# Fitting a nanobody to the strands of a CheW-like domain

An isoleucine on a β-strand sits at the centre of this site, touched by several residues of the binder's CDR3 loop. The target is a CheW-like domain-containing protein from Candidatus Marinimicrobia, and the binder is a 123-residue nanobody. All structures and binding effects here are computed rather than measured.

Target sequence: MPHHAGNFDRTNTANSKESGLVQLVCFKLSQEDFGVDIHRVQEINRRVTVTRIPQSAAFVEGVIDLRGKIVPVIDLRRRFGFPVITEQSKESRIVVVETSKMTVGMIVDEVTEVLRLPTDSIKPTPELAQSDVEHQYILGVTNFPVARDEATGKTERLLIVLDMDQVFSKEEAKTLRELSEDLKS

Starting nanobody: ELQLVESGGGLVQAGGSLTVSCAASGFTSSIKTSGWSRQAPGKERELVAAILSDGGTYYADTVKGRFTISRDNAKNTLYLQMNSLKPEDTAMYYCAAAPFYLTIGDDPLYKYWGQGTQVTVSG

Computed backbone of the complex, before any changes:
Amino acid sequence: MPHHAGNFDRTNTANSKESGLVQLVCFKLSQEDFGVDIHRVQEINRRVTVTRIPQSAAFVEGVIDLRGKIVPVIDLRRRFGFPVITEQSKESRIVVVETSKMTVGMIVDEVTEVLRLPTDSIKPTPELAQSDVEHQYILGVTNFPVARDEATGKTERLLIVLDMDQVFSKEEAKTLRELSEDLKS
Amino acid sequence: ELQLVESGGGLVQAGGSLTVSCAASGFTSSIKTSGWSRQAPGKERELVAAILSDGGTYYADTVKGRFTISRDNAKNTLYLQMNSLKPEDTAMYYCAAAPFYLTIGDDPLYKYWGQGTQVTVSG
């Protein structure tokens, strides 16, 4: 596939109709595909050793220093109740996102791509498409093209679009912000 | 409506030097990472250099020590200085940008792309 035909035309700077499109940073947790609005994403880094904070919630990995800003880091697998493998993948990344309540780093198993989709292709969570992730964390779902699944022959997979403003309660967000503030001194 | 336009490509002898430029217009304040990617005929696109808005730089091993990325913020222009050029550096060079910091060379994560400028290195 020629790169210039596909990737070049997808910039949307010259040929774009930005109205009605959404762009999602896509990542994996366990076997599931997730997306977050690109405008929420501040940074994507390789996973580094985090500074652990004693007596924090199980899903809190600790904090990291990002160019002078202390950012709490959470493990979304623990938050969503997925099995956690102790060995870290070399594909693992920290995706730093801005929510309405705080900036937080999220450990993910892999960041795969940025998808550009019609906004209306993201549907409310149907009763039949439920994953193990709680409804309140989900903005919507959509299908996207992927490498062929050898077991089923399918060339599409379900993408779960997260509502980052709902992943943490007000109390949880306050606790995470306080971790960041206590370590600045 | 961020737009990227490359210039400065051309024909150069092996061992020579060339600088390519990328002028940015539109929402340039949203740029957190800028980079240069290249694609040789029949090859996959390869990110060769990146610069963060805070000044950090990254290079592919194939160009490290020979290429230098820089940015002139007053002109909203990204540069790639290419020295000690080899025929293997022959490619279409594309400017790319992302609205977040990227410390890895994952071309699919760059949101904005230019049209490219051809660099040809003859032996």

Numbering runs sequentially along each chain, without an antibody scheme. The central isoleucine is target Ile44. The binder's Phe100, Leu102 and Leu109 rest against it, and Tyr101 hydrogen-bonds to its backbone. Each mutant is made from, and compared with, the running best, initially this starting design.

## Phe100Val

Does Phe100Val increase binding, decrease it or leave it unchanged? Predicted binding decreases. The CDR3 phenylalanine lies across target Ile38, Val41, Gln42 and Ile44, whereas the mutant cannot be placed reliably. Valine is also hydrophobic, but probably too small to span this patch.

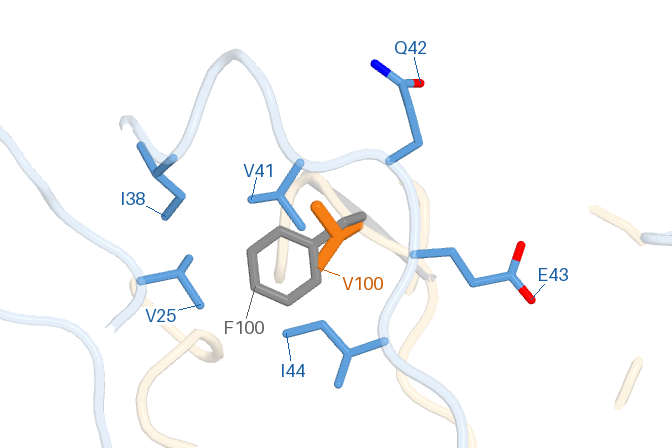
Phe100Val overlaid on the earlier pose, with the old side chain gray, the new one orange and target residues, including Ile38 and Ile44, blue. The close-ups each come from a single predicted structure, whose polar contacts are dashed; the text counts only contacts that most of the models share.

## Tyr101Lys

How does Tyr101Lys affect affinity? Computed affinity falls. Tyrosine pairs its backbone with target Gln42 and Ile44 and leans on Glu43 and Arg67. With lysine, no convincing complex forms. Its charge might suit Glu43, but a flexible chain may support the backbone pairing poorly.

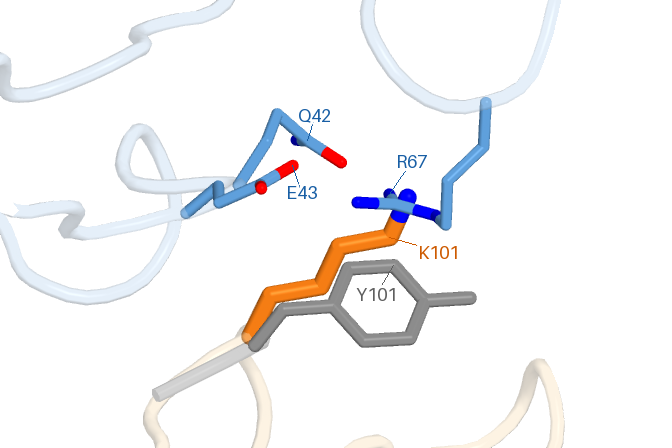
Tyr101Lys overlaid on the earlier pose, beside target Gln42, Glu43 and Arg67.

## Phe100Tyr

Does Phe100Tyr damage the interface? No, binding is predicted to hold. The binder shifts, and the ring keeps target Val41 and Ile44 while leaving Ile38 and Gln42. Another aromatic seems acceptable, but it brings no gain here and is not kept.

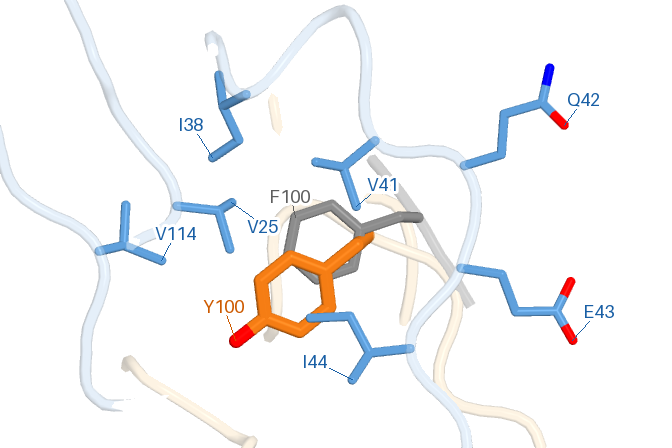
Phe100Tyr among target Ile38, Val41, Gln42 and Ile44.

## Leu109Met

Would Leu109Met bind better or worse than the running best? Worse, by prediction. This CDR3 leucine nestles against target Ile44, Val111 and Glu113, and methionine leaves the binder's placement uncertain. Both are nonpolar, so leucine's branched shape probably matters.

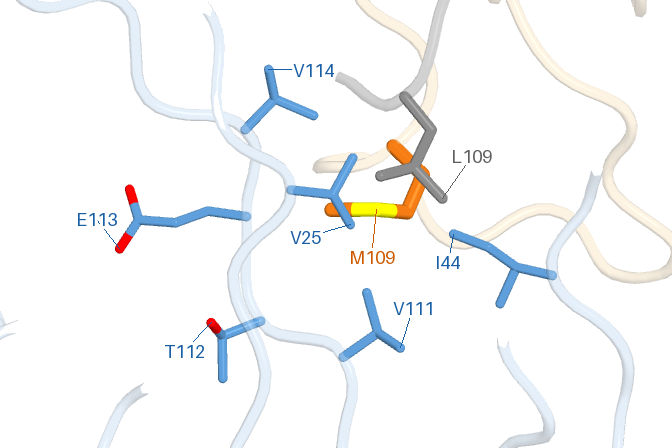
Leu109Met near target Ile44, Val111 and Glu113.

## Tyr101Gln

Does Tyr101Gln give the target a stronger partner? No, a weaker one is predicted. Tyrosine's contacts along the target strand and with Arg67 give way to an unreliable pose. Like lysine, glutamine may be too long and flexible to replace the ring.

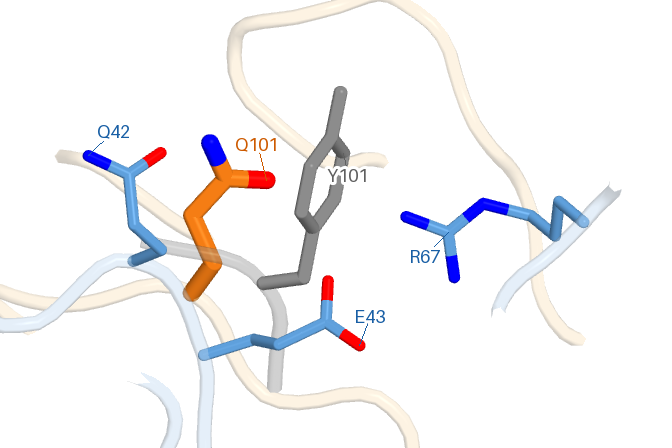
Tyr101Gln beside target Gln42, Glu43 and Arg67.

## Thr103Ser

Would you expect Thr103Ser to destabilise the complex? No, modelled stability stays about the same. Serine preserves this CDR3 position's hydrogen bond to target Asn45 and adds a backbone bond to Ile44. The binder also moves, breaking the salt bridge from its Asp54 to target Arg67, which may offset the gain.

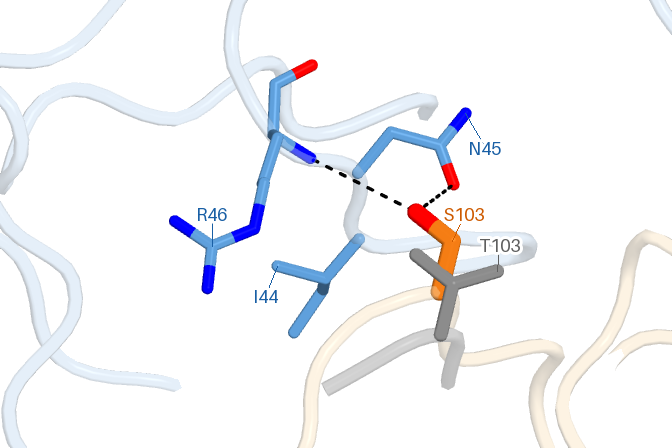
Thr103Ser with target Ile44, Asn45 and Arg46.

## Pro99Lys

Is binding increased, decreased or unchanged by Pro99Lys? It is predicted to decrease. This CDR3 proline touches Ile38 on a target helix, while the mutant finds no dependable position. Lysine may loosen the loop, and its charge is a poor match for isoleucine.

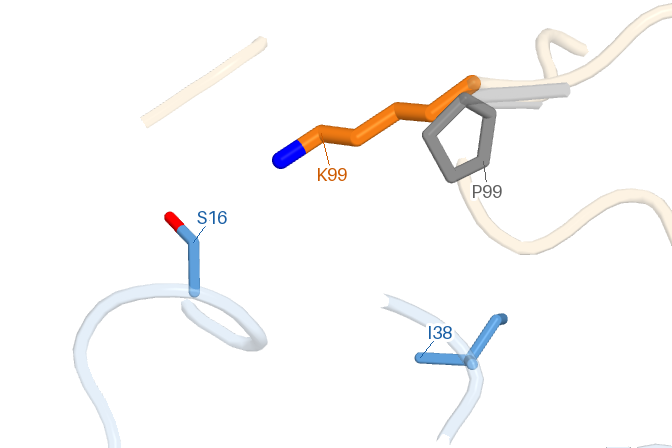
Pro99Lys with target Ser16 and Ile38.

## Tyr101Asn

What does Tyr101Asn do to affinity? No discernible effect is predicted. Asparagine gives up target Arg67 but still touches Glu43 and hydrogen-bonds with the backbones of Gln42 and Ile44. As the pose adjusts, binder Phe100 leaves target Val41 and Gln42, and both it and binder Leu109 reach target Val114. A ring at 101 thus appears dispensable if the strand bonds survive.

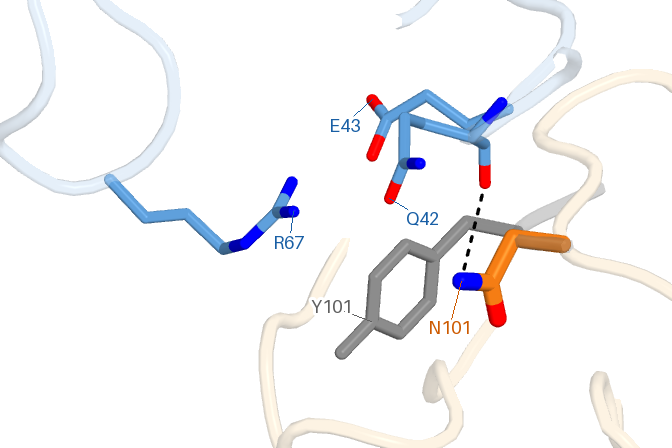
Tyr101Asn beside target Gln42, Glu43 and Arg67.

## Leu109Asn

Does Leu109Asn harm the interface? Yes, binding is expected to suffer. Leucine covers target Ile44 and Val111, and with asparagine no trustworthy arrangement emerges. A polar amide probably finds little to bond with on those side chains. The starting design remains the running best.

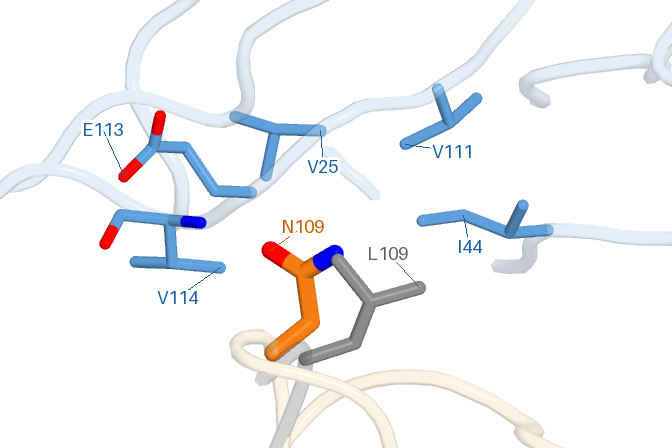
Leu109Asn overlaid on the earlier pose, near target Ile44, Val111 and Glu113.

## Lys111Ala

Would the Lys111Ala mutant bind better or worse? It is predicted to bind far better, and becomes the running best. The CDR3 lysine only grazes target Gln23, while alanine also brushes Ile38 and Val114. The binder resettles, its Phe100 gaining target Val25 and its Asp54 easing off target Arg67. Removing a long, charged chain plausibly lets the loop sit better on the nonpolar surface.

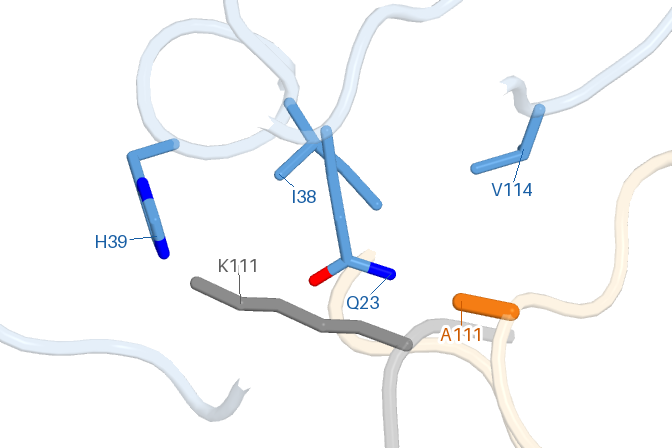
Lys111Ala with target Gln23, Ile38, His39 and Val114.

## Phe27Ser

Does Phe27Ser make the nanobody a stronger partner? No, an equivalent one is predicted. The pose moves, but neither residue at this CDR1 position makes lasting contact with the target, which may explain why losing the ring matters little.

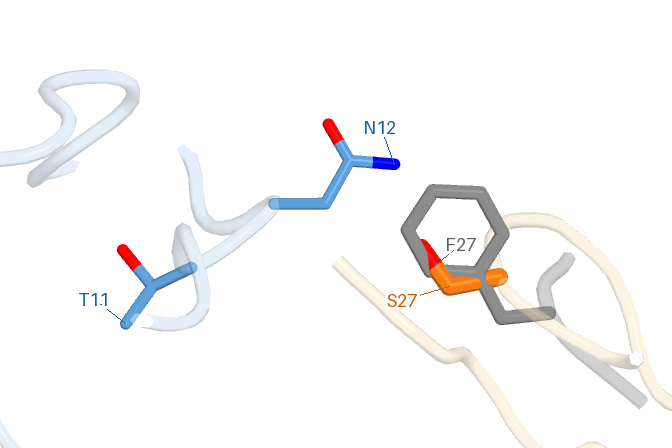
Phe27Ser with target Thr11 and Asn12.

## Leu109Asp

Should Leu109Asp destabilise the complex? Yes, the modelled complex is less stable. Aspartate trades packing against target Ile44 and Val111 for a salt bridge to Arg93. The binder shifts, and its Phe100, Leu102 and Ile104 lose target Val25, Ile44 and Arg46, respectively. The charge pair apparently cannot repay the lost packing.

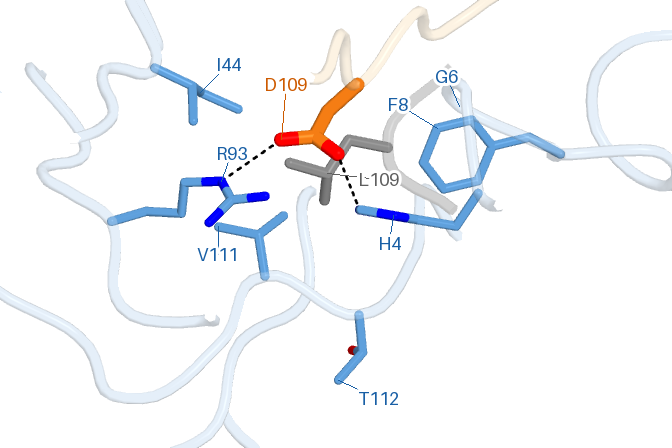
Leu109Asp with target Ile44, Arg93 and Val111.

## Asp54Gln

Does Asp54Gln raise binding, lower it or leave it alone? Predicted binding is essentially unchanged. In the running best this CDR2 aspartate only skims target Arg67, as does glutamine, so the charge seems to contribute little.

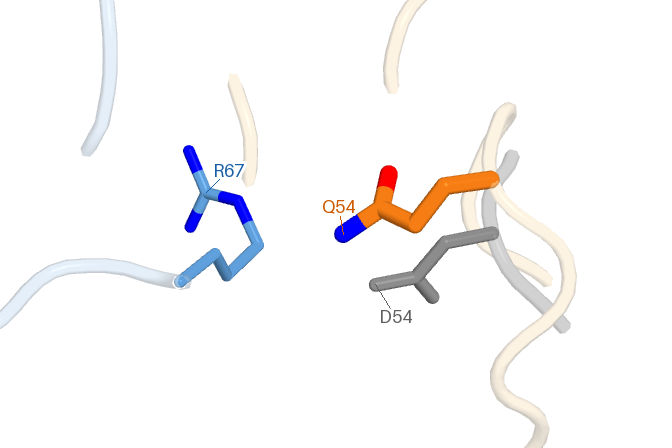
Asp54Gln beside target Arg67.

## Phe100Tyr with Ala111 present

How does Phe100Tyr affect affinity in this background? Predicted affinity increases, and the change is carried forward. Both rings contact target Val25, Ile38, Val41, Gln42 and Ile44, while binder Ile104 loses target Arg93, so the contacts do not explain the gain. The same change was neutral earlier, and the pose adopted with Ala111 may accommodate the hydroxyl better.

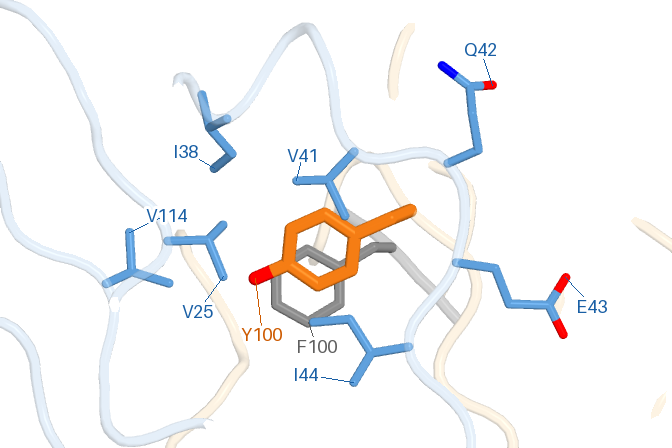
Phe100Tyr among target Val25, Ile38, Val41, Gln42 and Ile44.

## Thr103Ala

Does Thr103Ala damage the interface? No, computed binding holds. Threonine now rests on target Asn45 without its earlier hydrogen bond. Alanine keeps that contact, reaches Arg46 and bonds backbone to backbone with Ile44, suggesting that the hydroxyl is unnecessary.

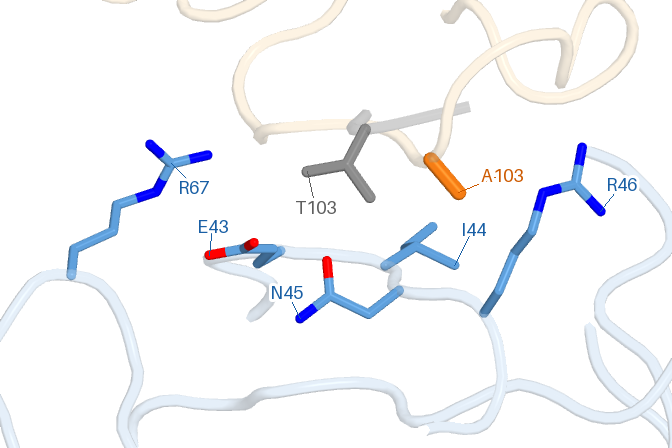
Thr103Ala with target Ile44, Asn45 and Arg46.

## Thr103Leu

Would Thr103Leu bind better or worse than the running best? Neither, as the prediction is about the same. Leucine touches target Asn45 just as threonine does, with a shift in pose. There seems to be room for extra bulk but no reward, and threonine stays.

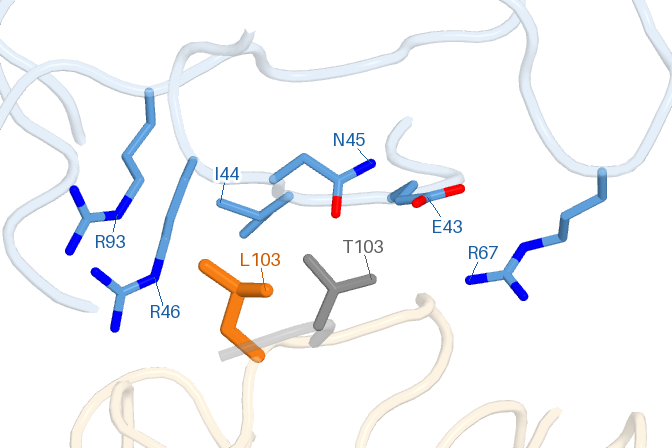
Thr103Leu with target Asn45, Arg46 and Arg93.

## Asp107Ile

Does Asp107Ile give the target a stronger partner? Yes, by prediction, and this mutant becomes the running best. Neither residue at this CDR3 position holds a steady contact. However, the binder's neighbouring Pro108 now lies against target Glu113 and forms a backbone hydrogen bond with Val114. The effect may be indirect, through loop shape or the removal of negative charge from a segment approaching Glu113.

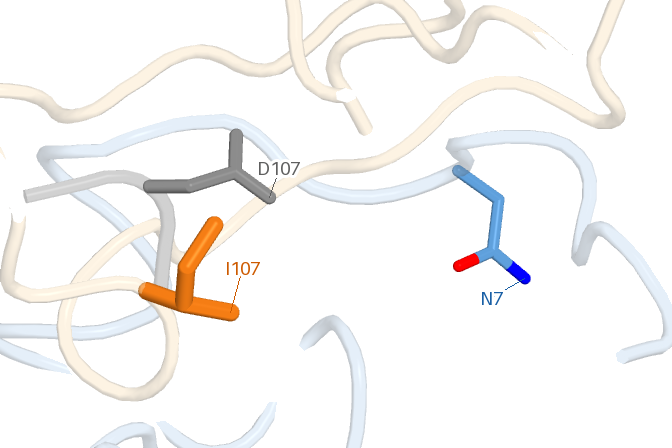
Asp107Ile with target Asn7.

## Tyr101Phe

Would you expect Tyr101Phe to destabilise the complex? No, predicted stability is about the same, and tyrosine stays. Phenylalanine retains the backbone bonds to target Gln42 and Ile44 and the contacts with Glu43 and Arg67, so the hydroxyl appears to add little.

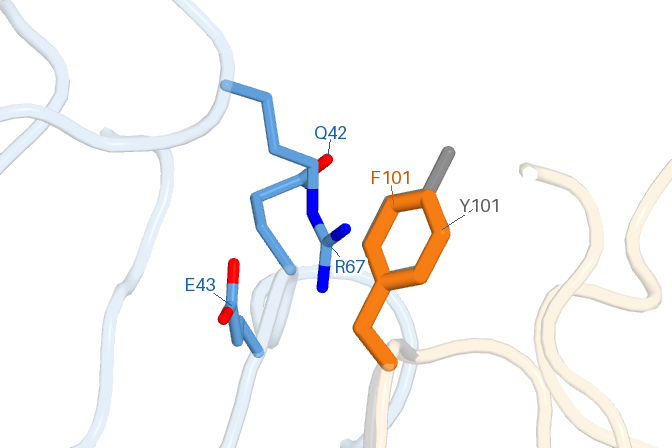
Tyr101Phe beside target Gln42, Glu43 and Arg67.

## Lys111Ala+Phe100Tyr+Asp107Ile

The best design overall carries Lys111Ala+Phe100Tyr+Asp107Ile. It is predicted to bind far better than the start, with a confidently modelled interface.

Final nanobody: ELQLVESGGGLVQAGGSLTVSCAASGFTSSIKTSGWSRQAPGKERELVAAILSDGGTYYADTVKGRFTISRDNAKNTLYLQMNSLKPEDTAMYYCAAAPYYLTIGDIPLYAYWGQGTQVTVSG

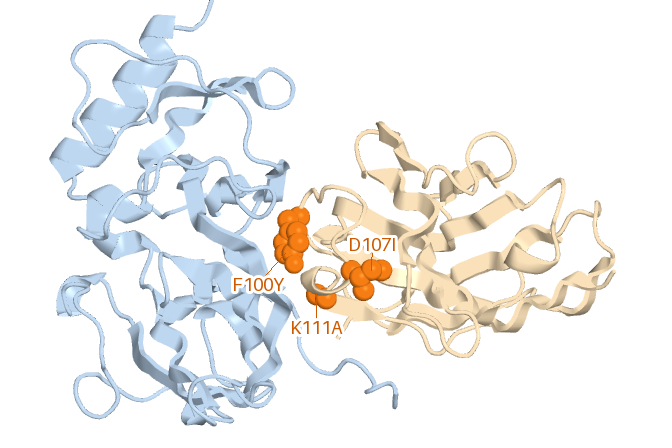
The final complex, with the target pale blue, the binder pale orange and the side chains of Lys111Ala+Phe100Tyr+Asp107Ile as orange spheres.

Against this target, the predictions favour a CDR3 that hydrogen-bonds to the backbone of target Gln42, Ile44 and Val114 while covering the nearby nonpolar side chains. On the binder, that means proline at 99, an aromatic at 100 and leucine at 109. Position 101 accepts tyrosine, phenylalanine or asparagine. Small alanine is strongly preferred to lysine at 111, and with it present, tyrosine outdoes phenylalanine at 100. Isoleucine is preferred to aspartate at 107.

Binder positions 27, 54 and 103 tolerate the changes tried. The predictions argue against lysine at 99, shrinking 100 to valine, long flexible polar chains at 101, and replacing Leu109, even with another nonpolar residue or one that gains a salt bridge.